# Substitutions in a minibinder against a Planctomycetota hydrolase

The target was 2-amino-thiazoline-4-carboxylic acid hydrolase from a Planctomycetota bacterium.

Target sequence: MQDLPLLEQRKIEARILAPIIEAFEAEFGRKRTHALVGGVIKKIARRHGEAIREELGGTPMEKVAALLPRFNEADALEIDVLNQDGSCLEFNVTRCRFAEFYEELGIPELGFLLSCNRDFALSEGISPELKLERSQTIMEGAPHCDFRFRTKEAPADQQD

Starting binder: SKREVRIPKRLLKEFMARKNKEMGKAYAKFPQYRDSLDKLDADFDDPRQAIKNQIAMAEERAAQ

This is the structural model for those sequences.
Amino acid sequence: MQDLPLLEQRKIEARILAPIIEAFEAEFGRKRTHALVGGVIKKIARRHGEAIREELGGTPMEKVAALLPRFNEADALEIDVLNQDGSCLEFNVTRCRFAEFYEELGIPELGFLLSCNRDFALSEGISPELKLERSQTIMEGAPHCDFRFRTKEAPADQQD
Amino acid sequence: SKREVRIPKRLLKEFMARKNKEMGKAYAKFPQYRDSLDKLDADFDDPRQAIKNQIAMAEERAAQ
Repeated sequence: MQDLPLLEQRKIEARILAPIIEAFEAEFGRKRTHALVGGVIKKIARRHGEAIREELGGTPMEKVAALLPRFNEADALEIDVLNQDGSCLEFNVTRCRFAEFYEELGIPELGFLLSCNRDFALSEGISPELKLERSQTIMEGAPHCDFRFRTKEAPADQQD
Repeated sequence: SKREVRIPKRLLKEFMARKNKEMGKAYAKFPQYRDSLDKLDADFDDPRQAIKNQIAMAEERAAQ
């Protein structure tokens, strides 16, 4: 059974959420609205990471590596892998069709809130042993996203 | 205690109406992905409760 590509899922969510965010901003102000929406998005992403932890075998790093093809379905991303081993996965995203879609929809300022904010919560859901560092994103105007995944120095759980 | 965000019924109705409209278009466009769309739709089943929970968690974290 095949899932809808994540790029298409984000488009559907954006079409639902963008006008609702505008209405909530008129009611609650921007700061509170973005905190509310960001919290919902992070909760969904954490649950997704927890489902991955339960559904996929392997170490936490192997689970992260298995996700890259999912995010890149429909050629959504261009990725340069810099380093990969059992405790480390480092890559740059040099093109992001998610960001291009938010620009086309006229809401580039919401792309980080609705998409990039997921990444840390997703990693936490996959494993408390994963650490993600990322200092810049295409969504924010940088030339690439600098994903740096590492595992903490703790005994890893056995693969299921 | 009145620390919970009170969401006007008008906004909840707008949310659900918009969600139903966009999901209807998605089901029509992607009928082969129904199981995936059901999961996406479920993310928005209870926006009132999901929003309340996130505010409470954010306020707890800020108080730390």

Every structure and outcome here came from computer prediction, and none was measured in a laboratory.

Design 1. The starting binder, as first incumbent, received leucine in place of Lys19, tryptophan in place of Glu22 and arginine in place of Asn53. Lys19 and Glu22, in its first helix, had rested on target Ile16, with Glu22 also reaching Arg15; Asn53 had no regular partner. The design underperformed in silico. The pose shifted, bringing Trp22 against target Pro19 and Ile20 while Leu19 only grazed Leu17 and Ile20. The bulky indole may have displaced the helix, which also lost contacts with target Glu27 and Phe28.

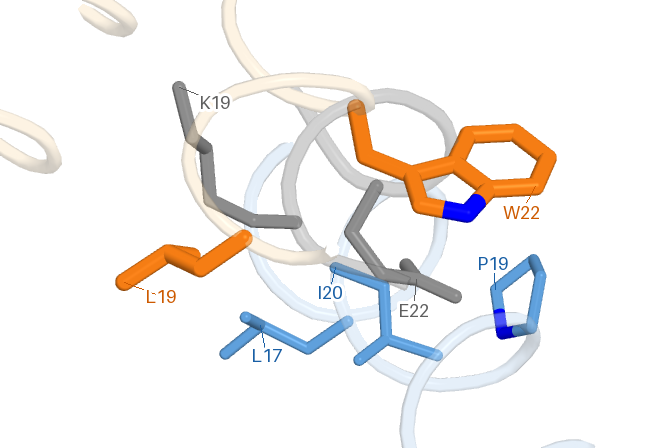
Trp22 and Leu19 near target Leu17, Pro19 and Ile20, with the old binder laid onto the new pose (old side chains gray, new ones orange, target residues blue). Only one of the repeated predictions is pictured each time, with dashes for its possible hydrogen bonds; the text goes by what most predictions agree on, which may be fewer bonds.

Design 2. Arginine went in place of Glu14, which had brushed target Ile20 and Ala23, and valine in place of Ile55, which had lain against target Leu36 from the second helix. The result was a predicted gain, and this became the incumbent. Arg14 added only a faint touch on target Pro19, and Val55 stayed on Leu36, so the contacts did not explain the improvement.

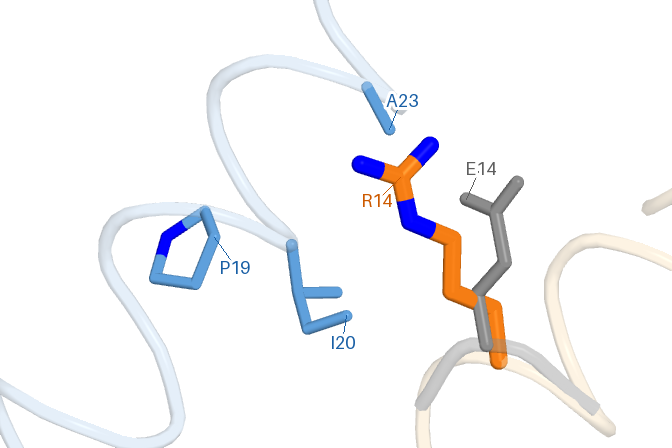
Arginine in place of Glu14, beside target Pro19, Ile20 and Ala23.

Design 3. This design had methionine in place of Tyr33 and serine in place of Leu40. From the loop between the helices, Tyr33 had covered target Gln2, Asp3 and Leu4, while Leu40 had met Gln9, Ile12 and Glu13. The pair was predicted to destabilize the complex severely, and no reliable pose emerged. Losing the flat ring, or leaving a gap with little serine, may have removed needed packing.

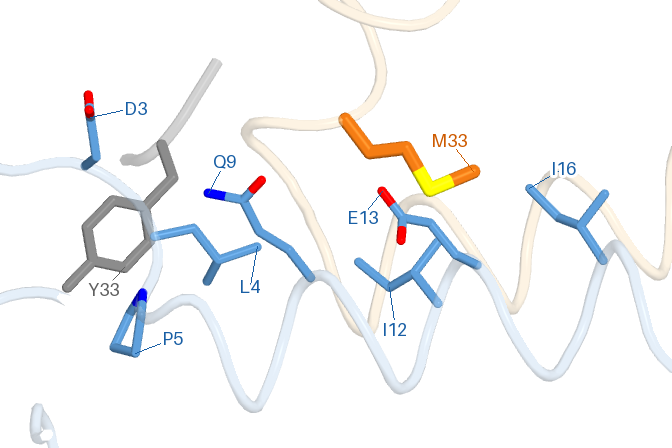
Methionine in place of Tyr33, laid onto the incumbent's pose near target Asp3, Leu4 and Pro5.

Design 4. Tryptophan was tried in place of Phe30, a loop residue against target Leu4 and Glu8, with alanine in place of Phe44, which had contacted target Glu13, Leu17 and Ile44. A large predicted loss followed. The binder could not be placed with confidence. Cutting a phenyl ring back to alanine could have left a cavity, though the two substitutions were not separated.

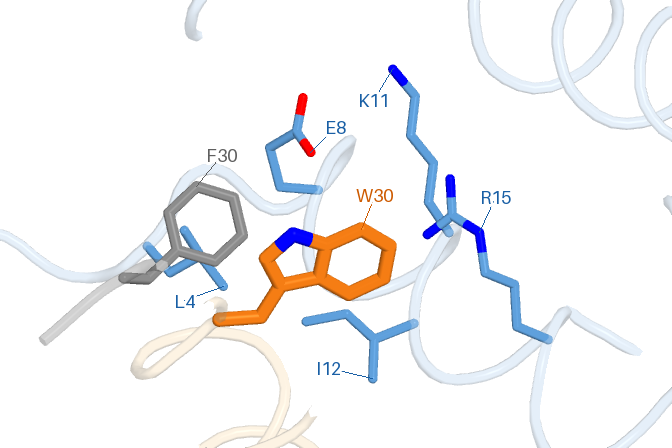
Tryptophan in place of Phe30, laid onto the incumbent's pose near target Leu4, Glu8 and Ile12.

Design 5. The first helix took valine in place of Ile7, leucine in place of Pro8 and aspartate in place of Asn20. Ile7 had touched target Phe28, Pro8 had touched Glu27, and Asn20 had no lasting contact. The design far outperformed the incumbent in silico and replaced it. Leu8 settled against target Phe24 and Phe28, and Val7 against Glu27 and Phe28, while binder Arg3 and Glu4 formed salt bridges with target Glu27 and Arg32, respectively. Exchanging proline for a nonpolar helix former plausibly steadied the helix over this aromatic patch, although the gain belonged to all three substitutions together.

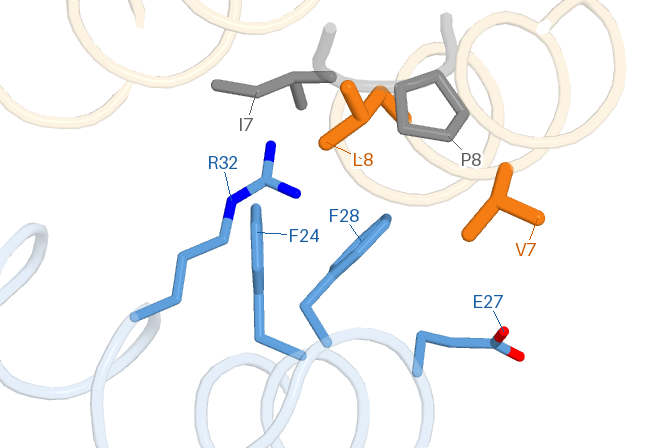
Leucine in place of Pro8 and valine in place of Ile7, beside target Phe24, Glu27 and Phe28.

Design 6. Tyrosine in place of Phe15 came with methionine in place of Ala50. Phe15 had nestled among target Ile16, Leu17 and Ile20, and Ala50 had scarcely reached Leu36 and Val40. The combination was predicted to be neutral, leaving the incumbent standing. Tyr15 kept the same partners and Met50 made fuller contact, suggesting spare room but little reward for filling it.

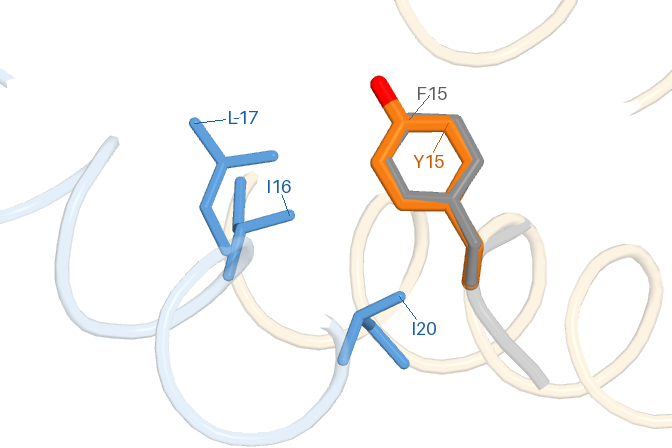
Tyrosine in place of Phe15, among target Ile16, Leu17 and Ile20.

Design 7. Glutamate returned in place of Arg14 and asparagine in place of Asp20, alongside glycine in place of Pro31. Only Arg14 had a steady partner, target Ile20. The prediction barely moved. Glu14 merely skimmed Ile20, and the other two stayed clear of the target. Neither Arg14 nor Asp20 therefore seemed essential to the earlier gains.

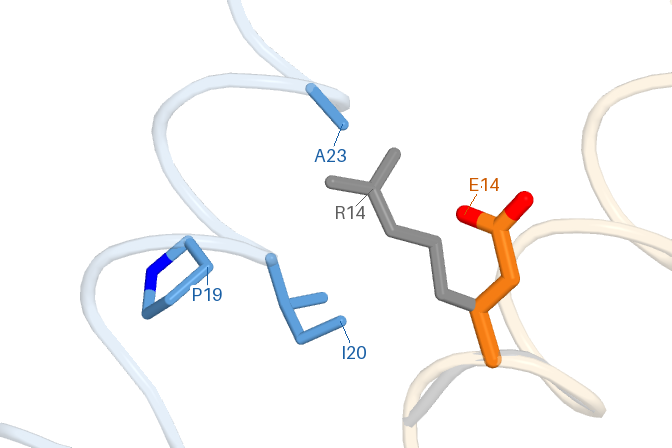
Glutamate in place of Arg14, near target Pro19, Ile20 and Ala23.

Design 8. Alanine went in place of Val7 and isoleucine in place of Leu8, residues that had together covered target Phe24, Glu27 and Phe28. This was expected neither to help nor to hurt. Ala7 made only glancing contact, Ile8 kept Phe28 alone, and the binder's Arg3 salt bridge disappeared. A nonpolar residue other than proline at position 8 may have mattered more than its exact shape.

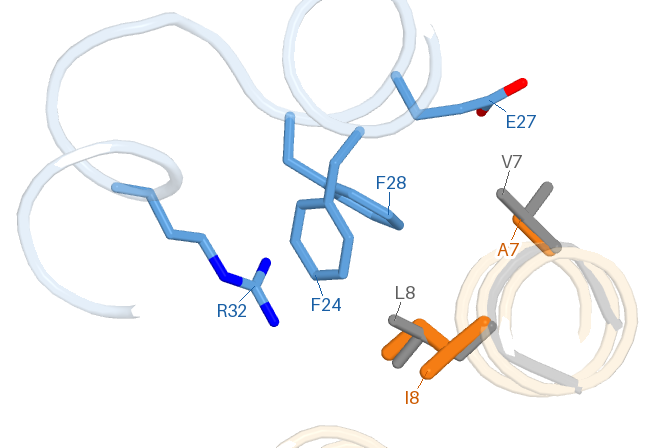
Isoleucine in place of Leu8 and alanine in place of Val7, near target Phe24, Glu27 and Phe28.

Design 9. The second helix received glutamate in place of Lys39, methionine in place of Phe44 and valine in place of Ala50. Phe44 had leaned on target Glu13 and Ile16; Lys39 had grazed Asp3, and Ala50 Leu36 and Val40. The design matched the incumbent in silico. Met44 retained Ile16, Val50 met both its neighbors more fully, and Glu39 brushed target His48. Methionine perhaps supplied bulk that alanine had lacked in design 4.

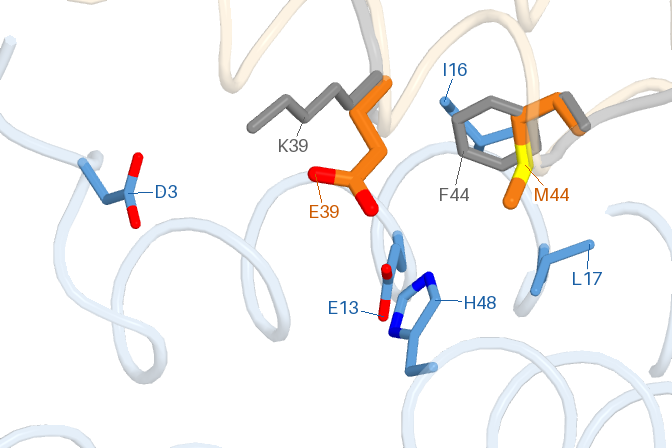
Methionine in place of Phe44 and glutamate in place of Lys39, with target Asp3, Glu13, Ile16 and His48.

Design 10. This design carried asparagine in place of Arg18, aspartate in place of Glu22 and phenylalanine in place of Tyr33. Arg18 had hydrogen-bonded to the backbone of target Arg15 and lain across Ile16 and Pro19. Glu22 had touched target Ile16, and Tyr33 Gln2 through Leu4. The set was predicted to be strongly deleterious, with no dependable pose. Asparagine and aspartate are short, poor helix formers and may have weakened both the helix and its packing.

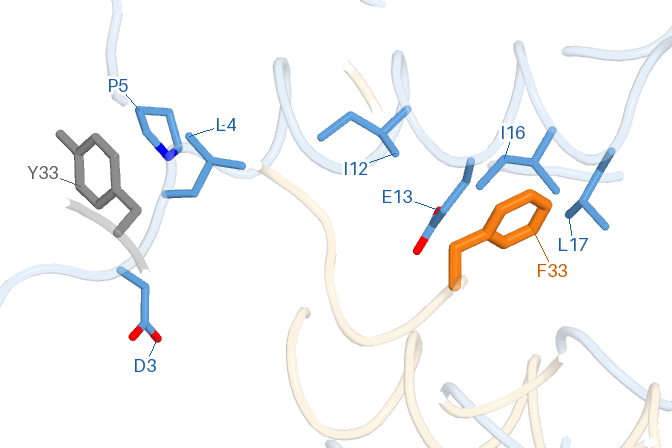
Phenylalanine in place of Tyr33, laid onto the incumbent's pose near target Asp3, Leu4 and Pro5.

Design 11. Phenylalanine in place of Tyr33, the ring over target Gln2 through Leu4, was now paired with glutamine in place of Glu22, a neighbor of target Ile16. No appreciable change was predicted. Both kept their partners, so neither the hydroxyl nor the charge appeared necessary. That pointed to position 18, position 22 or both as the trouble in design 10.

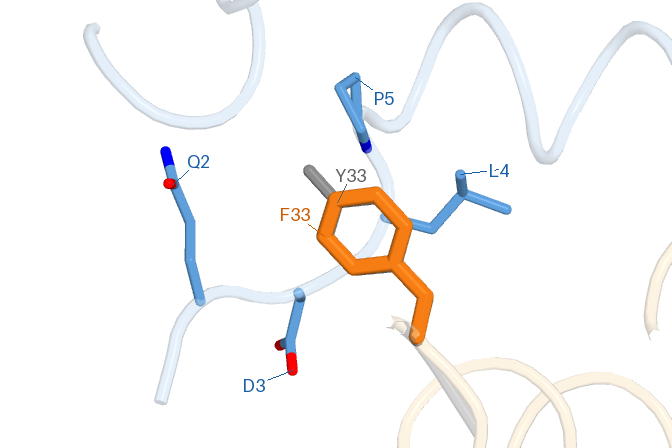
Phenylalanine in place of Tyr33, against target Gln2, Asp3 and Leu4.

Design 12. Lysine went in place of Arg3, which had paired with target Glu27, and methionine in place of Glu4, which had paired with Arg32 and touched Phe28. The predicted effect was negligible. Both salt bridges vanished, though Met4 held on to Phe28. Ion pairs at an interface's edge compete with water and probably contributed little here.

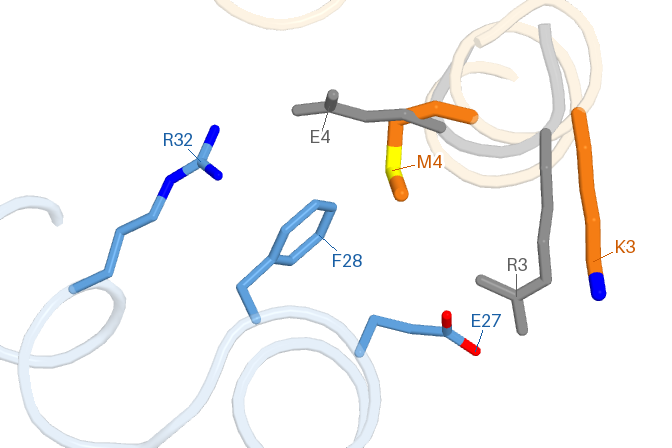
Methionine in place of Glu4 and lysine in place of Arg3, near target Glu27, Phe28 and Arg32.

Design 13. Glutamate in place of Asp46 accompanied leucine in place of Gln54. Asp46 had touched target Ile44 and formed a salt bridge with Arg47; Gln54 had touched target Leu36 and hydrogen-bonded to Arg32. The design drew level with the incumbent in silico. The longer Glu46 also reached target Val40 and bridged to Lys43, but Leu54 gave up the hydrogen bond and binder Asp43 lost its bridge to target Arg47. These changes may have offset one another.

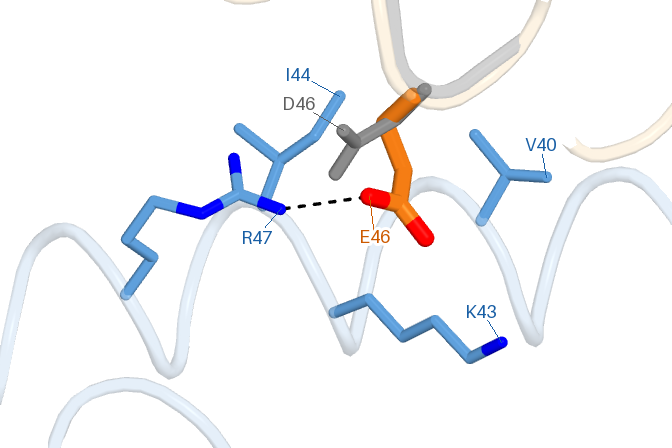
Glutamate in place of Asp46, beside target Val40, Lys43, Ile44 and Arg47.

Design 14. Glycine was put in place of Arg3, the partner of target Glu27, and phenylalanine in place of Leu40, which had faced target Gln9, Ile12 and Glu13. Neither gain nor loss was predicted. Gly3 had no steady contact, while Phe40 took over all of leucine's neighbors, implying room for a larger side chain.

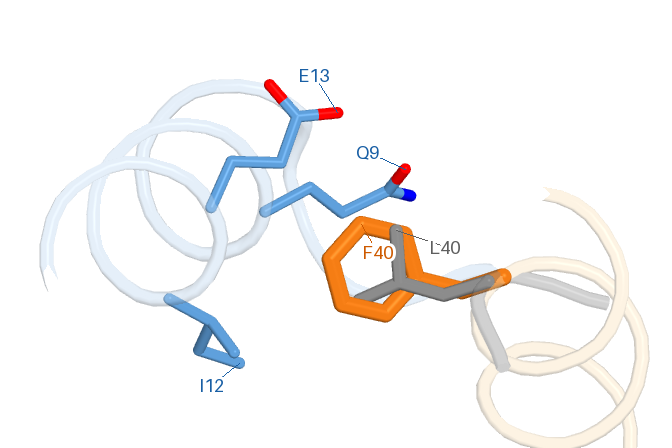
Phenylalanine in place of Leu40, against target Gln9, Ile12 and Glu13.

Design 15. The substitutions were glutamate in place of Arg18, glutamine in place of Leu40 and glutamate in place of Asp43. Arg18 had engaged target Arg15, Ile16 and Pro19, and Leu40 Gln9, Ile12 and Glu13. Asp43 had bonded to target Arg47 and His48 and touched Ile44, close to the like-charged Glu13. Together they were predicted to be neutral. Glu18 kept only target Pro19, Gln40 hydrogen-bonded to the Gln9 backbone, and Glu43 held His48 but lost Arg47. The Arg18 hydrogen bond thus looked dispensable, making its loss an unlikely sole cause in design 10.

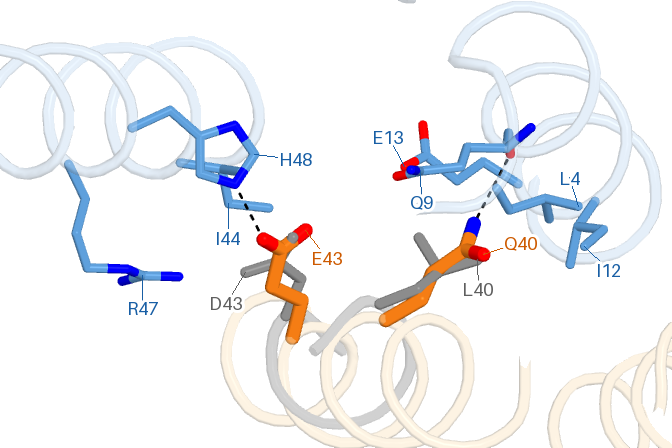
Glutamate in place of Asp43 and glutamine in place of Leu40, with target Gln9, Glu13, Arg47 and His48.

Design 16. Methionine in place of Arg14 and phenylalanine in place of Lys19 joined glutamine in place of Leu40. The old residues had contacted target Ile20, Ile16 and the patch around Gln9, respectively. Predicted binding stayed about the same. Met14 spread over target Pro19, Ile20 and Ala23, Phe19 remained on Ile16, and Gln40 hydrogen-bonded to Gln9 and Glu13. Position 40 apparently accepted a polar side chain long enough to reach these partners.

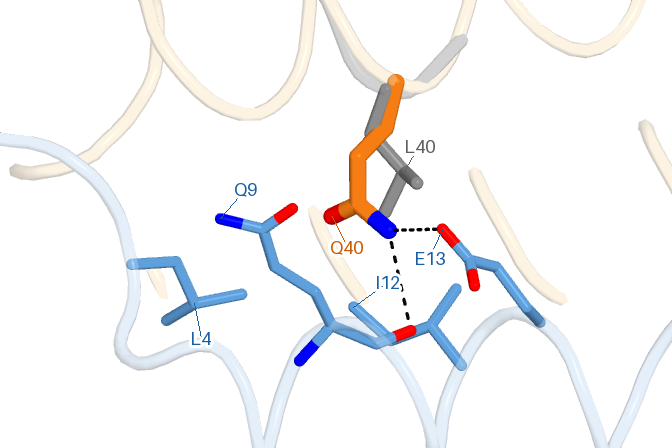
Glutamine in place of Leu40, beside target Gln9, Ile12 and Glu13.

Design 17. Phenylalanine went in place of Leu11, which had sat on target Ala23 and Phe24, and tyrosine in place of Asp43, the partner of target Arg47 and His48. The pair was expected to hurt binding, and the incumbent stayed. Phe11 extended to target Glu27 and Phe28, while Tyr43 traded aspartate's bonds for a hydrogen bond to Arg118. Binder Leu40 lost target Gln9, and binder Ile51 lost Phe24. Crowding by either ring, or removal of the acid, may have outweighed the new contacts.

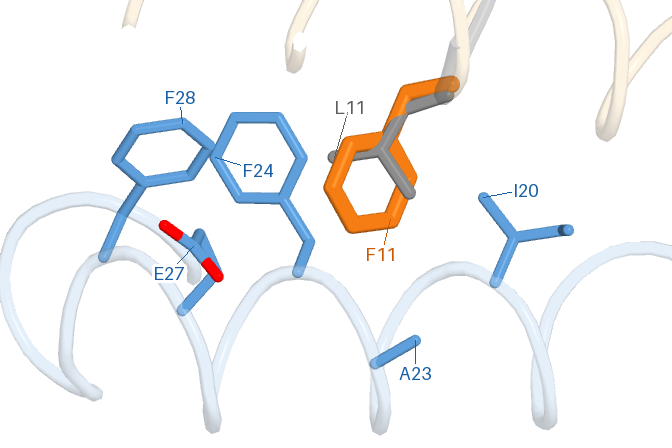
Phenylalanine in place of Leu11, against target Ala23, Phe24, Glu27 and Phe28.

Design 18. This design had proline in place of Ala26, which had touched target Ile12 from late in the first helix, and methionine in place of Gln32, a loop residue hardly reaching target Met1. It underperformed drastically in silico, yielding no trustworthy pose. Proline cannot donate a backbone hydrogen bond and may have distorted the helix, though methionine's part was not isolated.

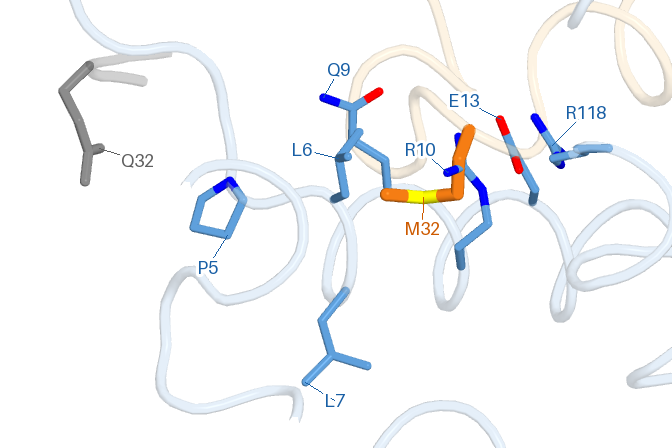
Methionine in place of Gln32, laid onto the incumbent's pose near target Pro5, Leu6 and Gln9.

Design 19. Isoleucine went in place of Arg14, tryptophan in place of Phe30 and lysine in place of Ser36. Arg14 had touched target Ile20, and Phe30 Leu4 and Glu8; Ser36 had met target Asp3 and hydrogen-bonded to the Leu4 backbone. The prediction was essentially unchanged. Ile14 kept Ile20, Trp30 added target Ile12, and Lys36 exchanged the hydrogen bond for a salt bridge with Asp3. Since tryptophan fitted here, Ala44 became the likelier cause of the loss in design 4.

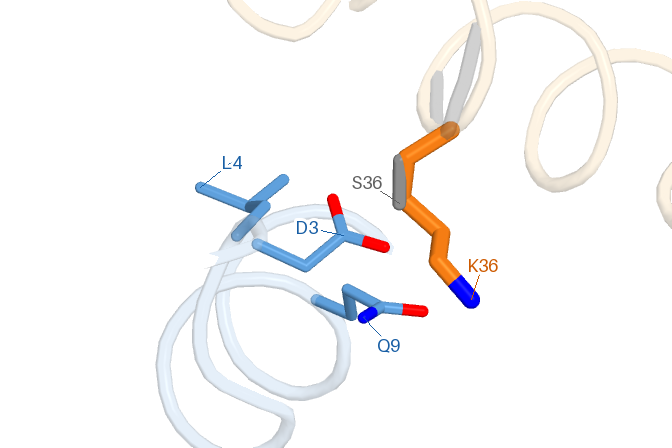
Lysine in place of Ser36, beside target Asp3, Leu4 and Gln9.

Design 5 remained the best overall, far outperforming the starting binder in silico with a confidently predicted interface. It carried Val7, Leu8 and Asp20, plus Arg14 and Val55 from design 2.

Final binder: SKREVRVLKRLLKRFMARKDKEMGKAYAKFPQYRDSLDKLDADFDDPRQAIKNQVAMAEERAAQ

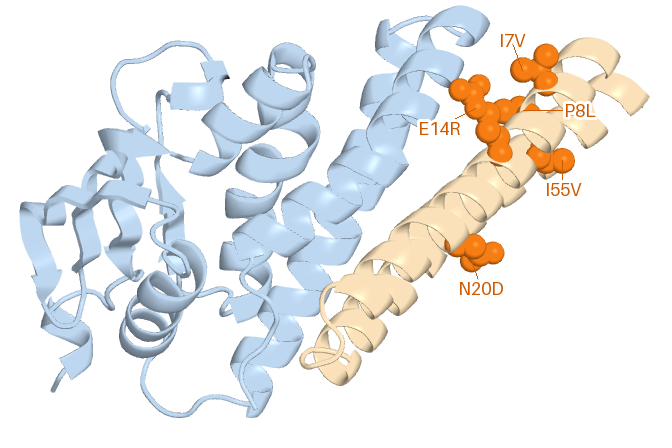
The final complex, with the target pale blue, the binder pale orange and side chains that differ from the start as orange spheres.

Against this target, the predictions favored nonpolar coverage of its helical surface from Ile12 to Phe28. That meant aliphatic residues at binder positions 8 and 11 over target Ala23, Phe24 and Phe28, an aromatic ring at 15 among target Ile16, Leu17 and Ile20, and rings at 30 and 33 near target Leu4. In the second helix, they favored leucine, phenylalanine or glutamine at 40, phenylalanine or methionine at 44, and an acid at 43 facing target Arg47 and His48. Binder position 14 was permissive, and extra salt bridges brought no evident reward.

The predictions disfavored designs with proline at binder position 8 or 26, very small residues at 40 or 44, no ring at 33, or short polar residues at 18 and 22 together. Designs with tryptophan at 22, or rings at both 11 and 43, also fell behind. Each of these warnings came from substitutions made in combination, so the blame on any single position remained an inference.